User: The target is an unannotated bacterial protein, possibly just one domain of it, and the binder is an antibody Fv.

Target sequence: MSELDITVKDVSGAQRQEVTVPGNAAALKIIAALVNQMNLPVNSPDNTPMSYKFHHEETGRQIKDEMTLLEAGVSNGDSLRLVPEIVAG

Starting Fv: VH: DVQLQESGPSLVKPSQTLSLTCSVTGDSVGSGYWSWIRKFPGNRLEYMGYVFSSGNTYYNPSLKSRISITRDTSKNQYYLDLNSVTTEDTATYYCANLRRNYWGQGTLVTVSA VL: DIVLTQSPATLSVTPGNSVSLSCRASQSVLLNLHWYQQKSHESPRLLIKFISTLASGIPSRFSGSGSGTDFTLSINSVETEDFGMYFCQQTVGRLITFGGGTKLEIK

Predicted starting complex, target first:
Amino acid sequence: MSELDITVKDVSGAQRQEVTVPGNAAALKIIAALVNQMNLPVNSPDNTPMSYKFHHEETGRQIKDEMTLLEAGVSNGDSLRLVPEIVAG
Amino acid sequence: DVQLQESGPSLVKPSQTLSLTCSVTGDSVGSGYWSWIRKFPGNRLEYMGYVFSSGNTYYNPSLKSRISITRDTSKNQYYLDLNSVTTEDTATYYCANLRRNYWGQGTLVTVSA
Amino acid sequence: DIVLTQSPATLSVTPGNSVSLSCRASQSVLLNLHWYQQKSHESPRLLIKFISTLASGIPSRFSGSGSGTDFTLSINSVETEDFGMYFCQQTVGRLITFGGGTKLEIK
């Protein structure tokens, strides 16, 4: 099992958590677990739904929800930022 | 600026424990992951392992019964202990943070009777 | 373990000429292929990260290309300070490995 030791940050960088995650799981599943674990808001202050995306600081790329972290080029010691997006609809 | 500096003995006898210290300035060993890498005579590089800020460690399977990597955040240092050395452990040892591209200068350790 | 095989072992070149150094992986390393230079008595210096991204402060005569298992470091118009060892490195998973190196030397 390919595990990764990474740093996860909120959008501001003020919250940081260093976690071990499976590198072969889809990013969406890992994001969902982290949003819950870090108790991140799932609605904006106006009650509009939000989702989160990983931004991989080392490559400068956003990770597609269906990709694994390994497929996206994430390595041990890397930083992922959880960036909220407003969900339309 | 971030600096990493290896320190420790340059000569170790077979069967002894090789102990090295990496002193870090300009960044905290309590954040990120911190590695040891060695270069053998003949220019072969070997990744030895890391300690992560969570306290998790990973060791190269070829070394895992002999290696320990630890840290002391109050001194901002991390350490390598390699047990039961042989002449095949003669190498230049580097401390490094690979993701942030920090390398120490390297220290040559010779294992000889 | 992912094995990285570099070729040639030694490459002799006259300054001003261009060269390419090969790194072949035993299995796909996705984006996680990096290149280092190491001169005598110095620490490794990161040149290229993630196949083709130039590291900070590295001259544009260095470039990287490839995908999957086959990767190339190119040096356009080699300068005298470029002589030394070149290593590829993969960072897939926990066990990091390096290629055996290519020595770039003056012809």

Where is the site?

Reply: It spans strand residues E3, L4, D5, E18 and T20, helical L70 and E71, and loop residues S2, E58 and G73 to D78, so it is notably acidic. Binder residues carry HC or LC, for heavy or light chain, and are numbered sequentially along each chain; unprefixed residues are the target's. Every structure and binding outcome here comes from computation, not measurement.

User: If the starting design acquires LC L31I/N32H, which way would binding move?

Reply: Sharply upward, by prediction, making this the best design so far. In CDR-L1, LC I31 rests against G73 as the leucine does. LC H32 trades the asparagine's hydrogen bond to S75 for one to the L70 backbone, and lies against L70 and G73. A ring that both packs and hydrogen-bonds plausibly suits this spot, though the pair shares the credit. HC S54 also gains hydrogen bonds to E18, while HC N56 loses those to D5 and T20.

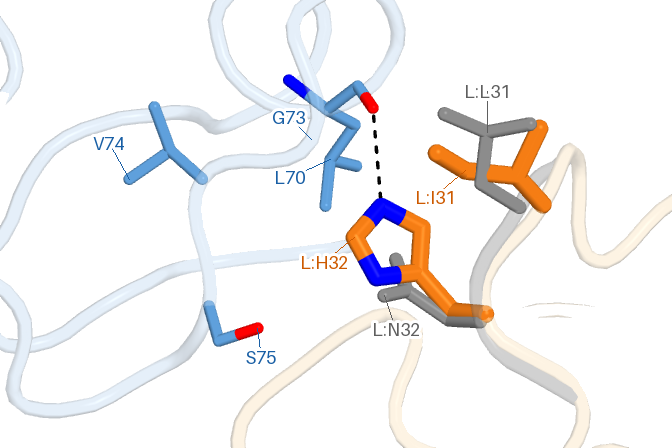
LC L31I/N32H near L70, G73 and S75, with old side chains gray, new ones orange and target residues blue. Throughout, dashed lines are the polar contacts of just the one model drawn; a bond that most other predictions lack is treated as absent in the text.

User: Does HC S53N with LC L30H do anything to binding?

Reply: Yes, it is predicted to weaken it greatly. HC N53 in CDR-H2 keeps the serine's hydrogen bond to E18, but LC H30 touches only L70, where leucine covers E71 too. HC Y50 and HC F52 also lose packing, so the damage may extend beyond the mutated positions.

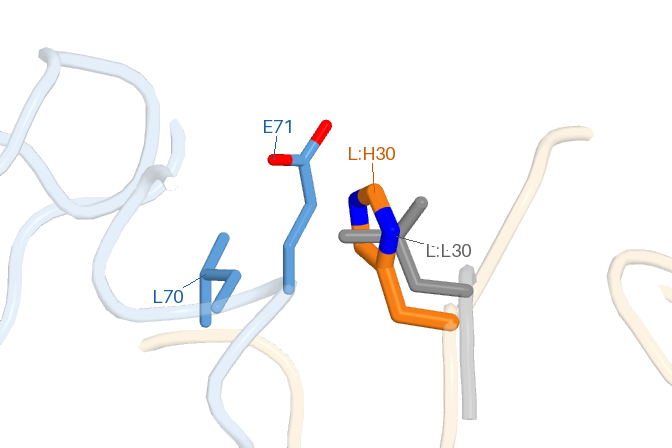
LC L30H beside L70 and E71.

User: Evaluate the effect of LC V92Y/G93Q/R94N on affinity.

Reply: Predicted affinity falls steeply, and the pose shifts. In CDR-L3, LC R94 forms salt bridges with E3 and D5 and a backbone hydrogen bond with E3; asparagine offers just a hydrogen bond to N76. LC Y92 gains a backbone bond to S75, and LC Q93 makes no lasting contact. Losing a positive charge beside two acids is a likely cause.

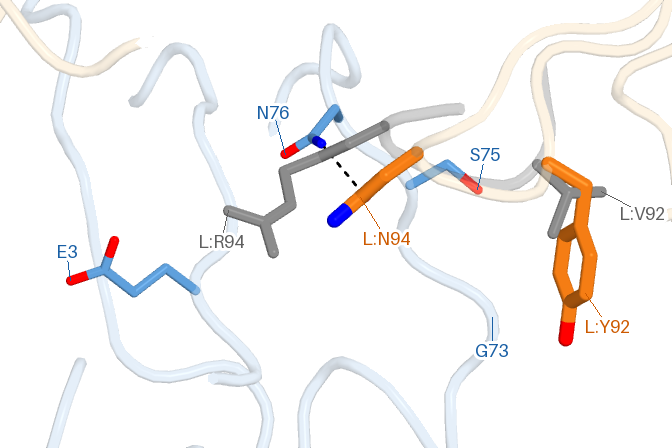
LC V92Y/R94N near E3, S75 and N76, with the old binder overlaid on the new pose.

User: How does the LC F50L/R94I mutant compare with the best design so far?

Reply: It binds more weakly in the model. LC position 50, in CDR-L2, only grazes the target with either side chain. LC I94 gives up both salt bridges and the backbone bond, merely brushing N76, which again points to the arginine.

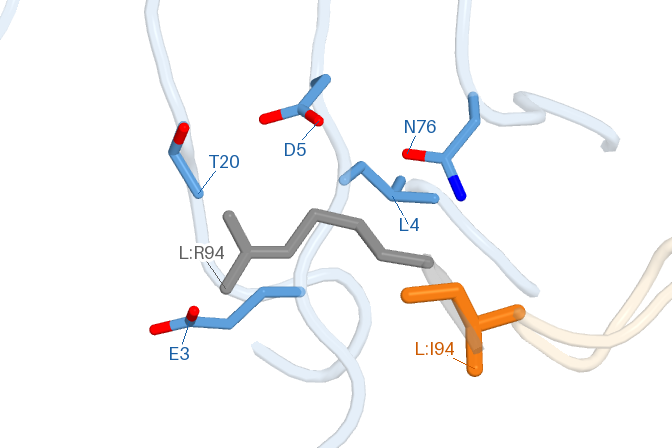
LC R94I near E3, D5 and N76.

User: Suppose the best design so far takes on HC S54K and LC I31Y. Where does binding go?

Reply: Far downward, the prediction says. HC K54 still touches E18 but loses the serine's hydrogen bonds and forms no salt bridge, so an opposite charge nearby is no guarantee. LC Y31 leaves G73 for E71, perhaps being too bulky for the isoleucine's place.

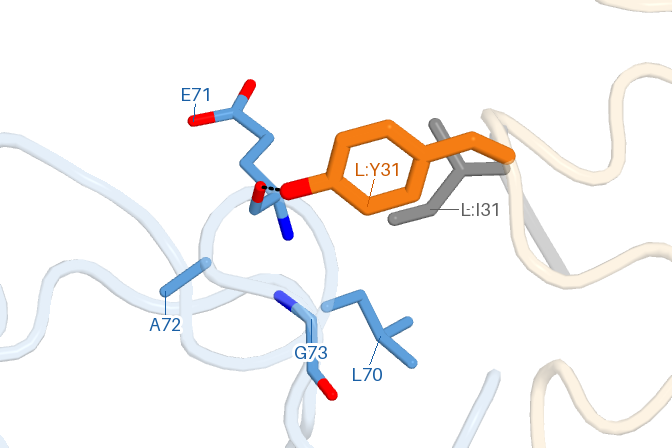
LC I31Y near E71 and G73.

User: Does HC Y50E with LC F50Y/G93S change binding?

Reply: Yes, it is expected to weaken it severely, and no reliable pose emerges from which to read new contacts. Both LC positions are marginal beforehand, whereas HC Y50 in CDR-H2 hydrogen-bonds to D5 and N76. Putting an acid beside D5 is the natural suspect.

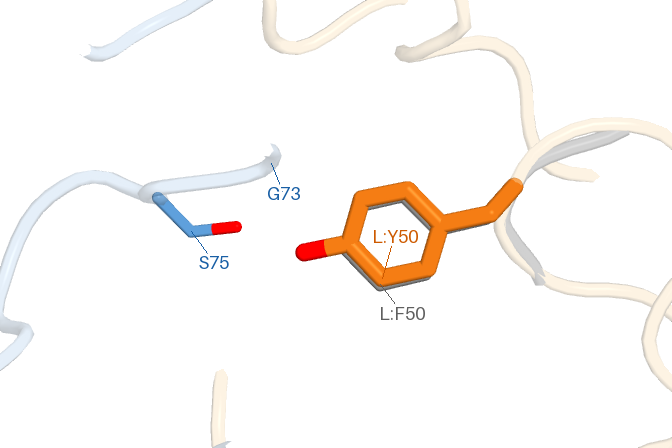
LC F50Y near G73 and S75, with the mutant overlaid on the earlier pose.

User: What effect does HC F52L/R99K/R100E have on affinity?

Reply: Computed affinity increases, and this becomes the best design so far. In CDR-H3, HC K99 replaces the arginine's salt bridge to D78 with one to E58 and adds a hydrogen bond to the G77 backbone. Lysine may fit better between these groups. HC L52 retains the phenylalanine's contact with D5 and E18 but drops I6 and G77, and HC position 100 has no stable contact either way. None of the three is tested alone.

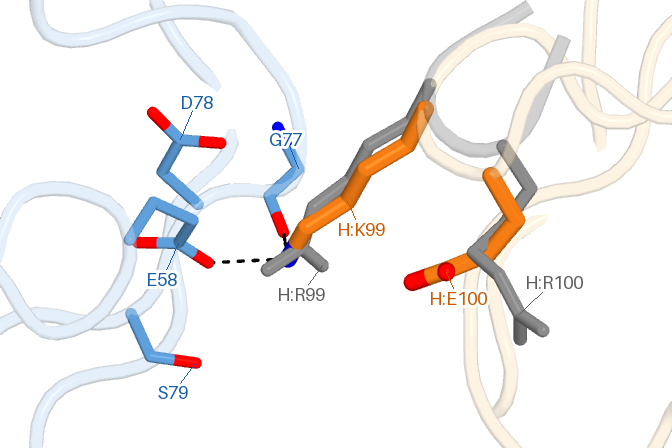
HC R99K/R100E near E58, G77 and D78.

User: Describe how HC Y33W/Y50H binds by comparison.

Reply: Much more weakly, as modelled. HC W33 in CDR-H1 keeps contact with N76 but loses G77. HC H50 loses the tyrosine's hydrogen bonds to D5 and N76, probably because the shorter side chain cannot reach them.

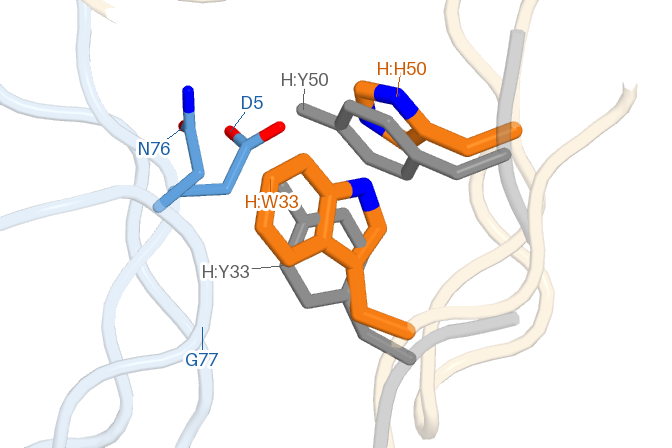
HC Y33W/Y50H near D5, N76 and G77.

User: With HC S54H and LC L30V/I31L, which direction would binding take?

Reply: Downward, most likely. HC H54 touches E18 without the serine's hydrogen bonds, LC V30 loses E71, and LC L31 only skims G73. LC H32 also moves its hydrogen bond from the L70 backbone to that of V74, suggesting that small shape changes reposition CDR-L1.

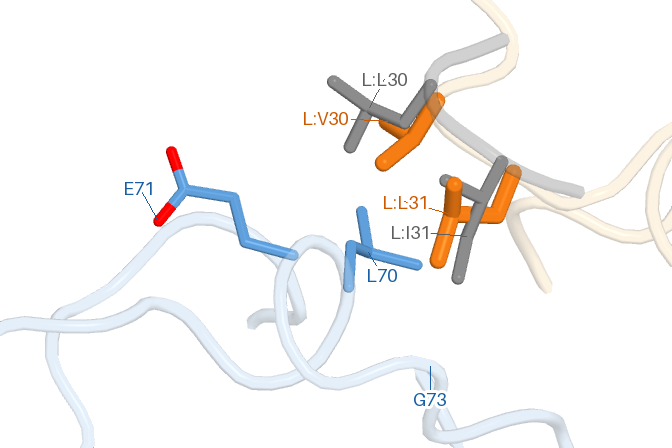
LC L30V/I31L near L70, E71 and G73.

User: Does HC Y33L/S53D make any difference?

Reply: Yes, it strengthens predicted binding and is carried forward as the best design so far. The contacts don't explain why. HC L33 keeps N76 but loses the tyrosine's contact with G77, and HC D53 exchanges a hydrogen bond to E18 for a like charge close to it, which is ordinarily unfavorable.

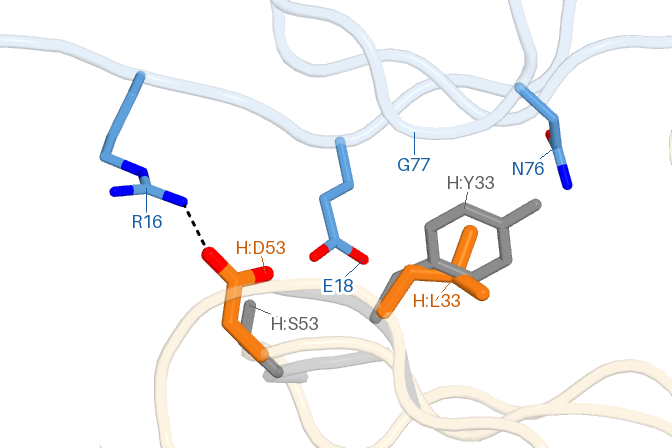
HC Y33L/S53D near R16, E18, N76 and G77.

User: Assess the affinity of HC L33M/Y50F with LC G93M.

Reply: It decreases in the prediction. HC M33 meets N76 as leucine does. HC F50 lacks the hydroxyl and loses both hydrogen bonds, suggesting that the ring alone is insufficient. LC M93 gains contact with S2, but neighboring LC R94 loses its backbone bond to E3.

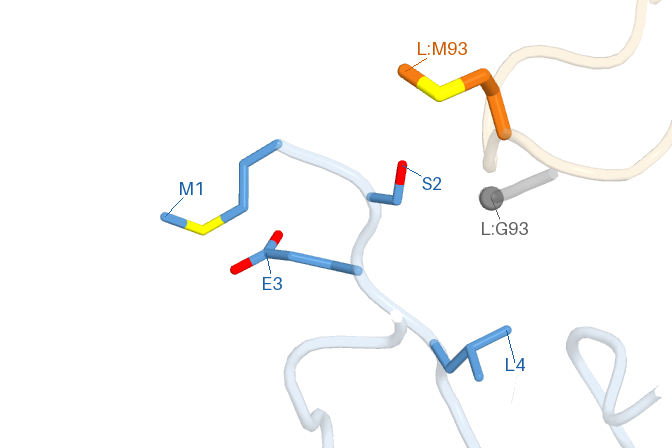
LC G93M near S2, E3 and L4.

User: How does HC N56S/K99M bind relative to the best design so far?

Reply: Far more weakly, according to the model. HC S56 loses the asparagine's hydrogen bond to E18. HC K99 by now bridges both E58 and D78 and bonds to the G77 backbone, while methionine merely leans on G77. Similar length apparently cannot replace the charge, although either mutation may contribute.

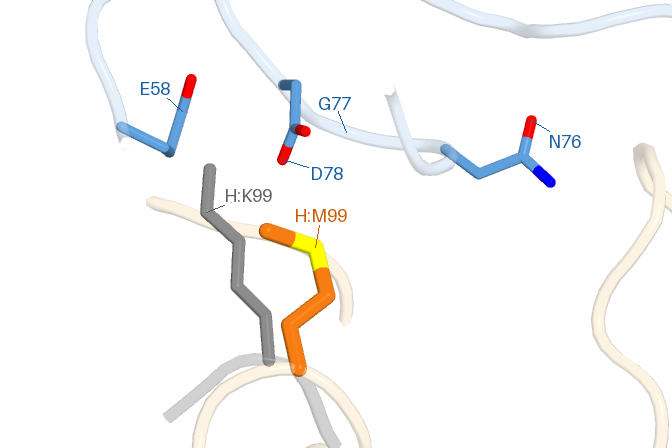
HC K99M near E58, G77 and D78.

User: If LC H32F/R94Q goes in, which way does binding move?

Reply: Steeply downward in the prediction, with no dependable pose. Phenylalanine cannot make the histidine's hydrogen bond to L70, and glutamine cannot form salt bridges with E3 and D5, so two anchors are probably lost together.

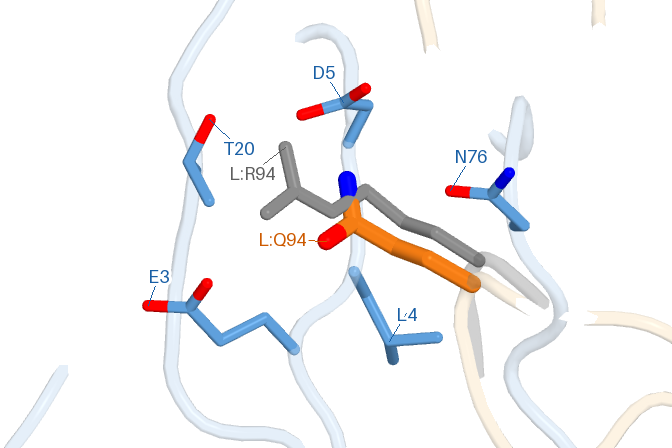
LC R94Q near E3 and D5, with the mutant overlaid on the earlier pose.

User: Does LC I31L/R94F affect binding?

Reply: Yes, predicted binding is much weaker, and the placement is again uncertain. Leucine at LC 31 is compatible with this site in the starting design, so suspicion falls mainly on putting a hydrophobic ring where arginine pairs with E3 and D5.

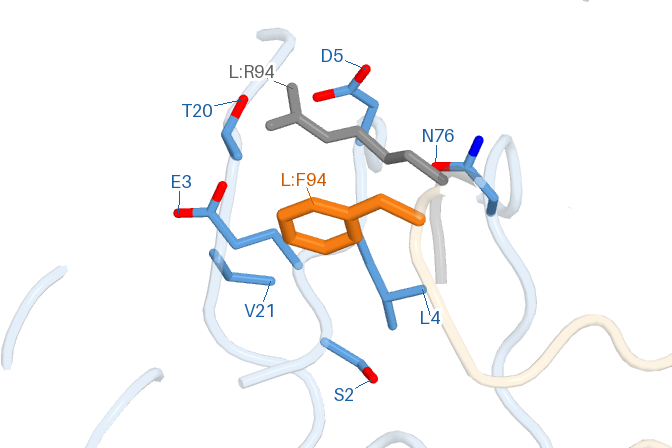
LC R94F near E3, D5 and T20, with the mutant overlaid on the earlier pose.

User: Evaluate HC L33F with LC L30N/V92G.

Reply: Modelled affinity decreases, for no clear reason in the contacts. HC F33 adds G77 to N76, LC N30 still touches L70 and E71, and LC G92 gains a backbone hydrogen bond to S2. Polar asparagine may simply be a poorer partner for L70 than leucine is.

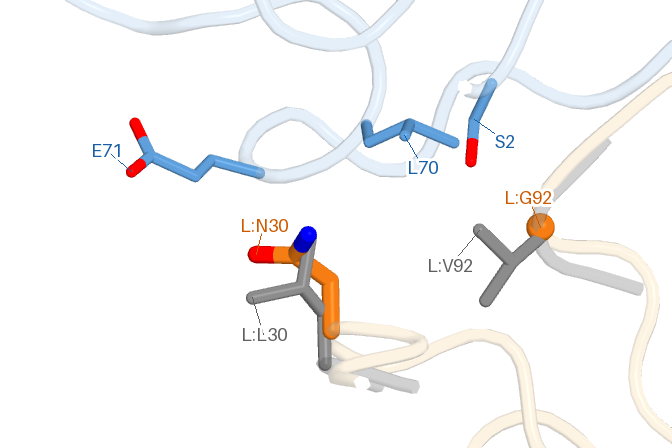
LC L30N/V92G near S2, L70 and E71.

User: Describe the binding of HC L52F with LC H32F.

Reply: It is predicted to be far weaker, in a different pose. HC F52 still lies against D5 and E18, but LC F32 leaves L70 and G73 for V21, P22, I30 and A33. Earlier designs hold the site with HC F52, so losing the histidine is the likelier cause.

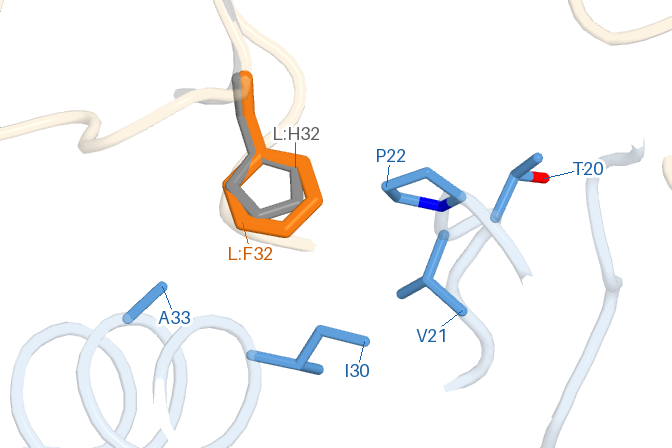
LC H32F near V21, P22, I30 and A33, with the old binder overlaid on the new pose.

User: Where would binding go with HC Y50Q and LC L30W?

Reply: Down a long way, by prediction. LC W30 preserves contact with L70 and E71, but HC Q50 makes neither of the tyrosine's hydrogen bonds and hardly reaches N76. Polarity without the right reach seems inadequate there.

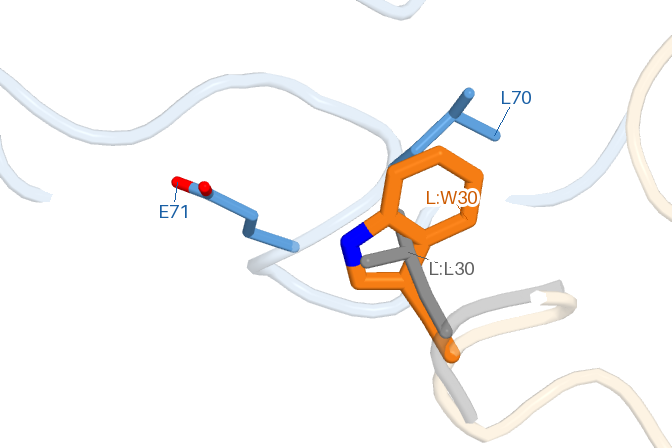
LC L30W beside L70 and E71.

User: Does HC Y50E with LC I31W alter binding?

Reply: Yes, it weakens computed binding greatly. HC E50 keeps a hydrogen bond to N76, but the one to D5 gives way to a probably repulsive pairing of acids. LC W31 leaves G73 for E71, as tyrosine does, and its new hydrogen bond to that backbone does not rescue the mutant.

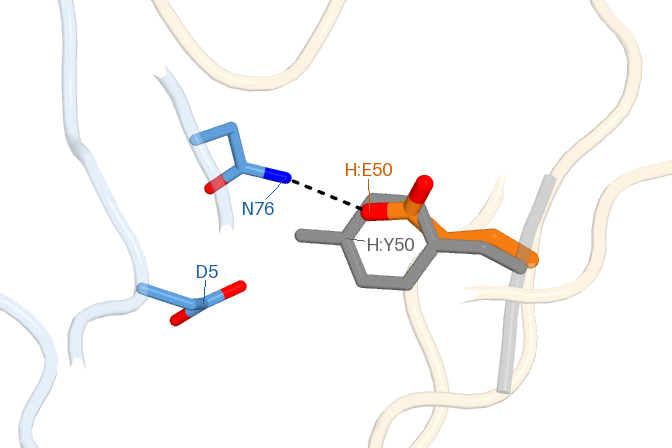
HC Y50E near D5 and N76.

User: Which design is best overall?

Reply: The one with HC Y33L/F52L/S53D/R99K/R100E and LC L31I/N32H. It is predicted to bind far better than the start, with a confidently modelled interface.

Its sequence: VH: DVQLQESGPSLVKPSQTLSLTCSVTGDSVGSGLWSWIRKFPGNRLEYMGYVLDSGNTYYNPSLKSRISITRDTSKNQYYLDLNSVTTEDTATYYCANLKENYWGQGTLVTVSA VL: DIVLTQSPATLSVTPGNSVSLSCRASQSVLIHLHWYQQKSHESPRLLIKFISTLASGIPSRFSGSGSGTDFTLSINSVETEDFGMYFCQQTVGRLITFGGGTKLEIK

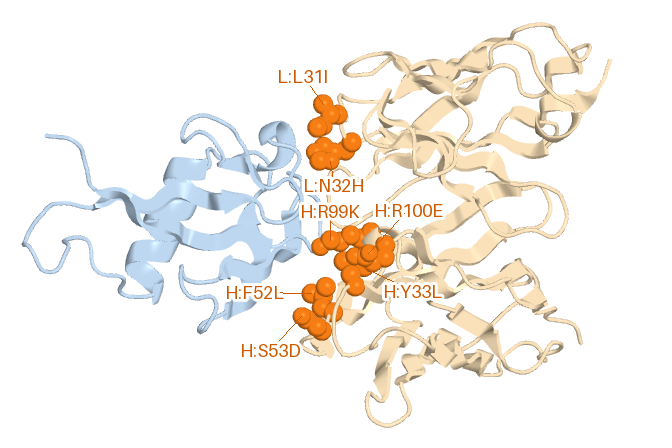
The final complex, with the target pale blue, the binder pale orange and side chains that differ from the start as orange spheres.

User: What does this target want from a binder?

Reply: The predictions favor two positive charges: arginine at LC 94 for E3 and D5, and lysine at HC 99 for E58, D78 and the G77 backbone. They also favor two rings that hydrogen-bond: tyrosine at HC 50 for D5 and N76, and histidine at LC 32 for the L70 backbone.

Around these, they prefer medium-sized aliphatic side chains, with LC L30 on L70 and E71, LC I31 on G73, HC L33 on N76 and HC L52 on D5 and E18. Small polar HC S54 and HC N56 supply hydrogen bonds to E18. HC D53 and HC E100 belong to improved designs, but their contacts show no benefit.

The predictions argue against neutralizing either positive anchor, replacing HC Y50, placing phenylalanine at LC 32, or putting bulky residues at LC 31 or HC 54. Since every mutant combines mutations, each single-position preference remains an inference.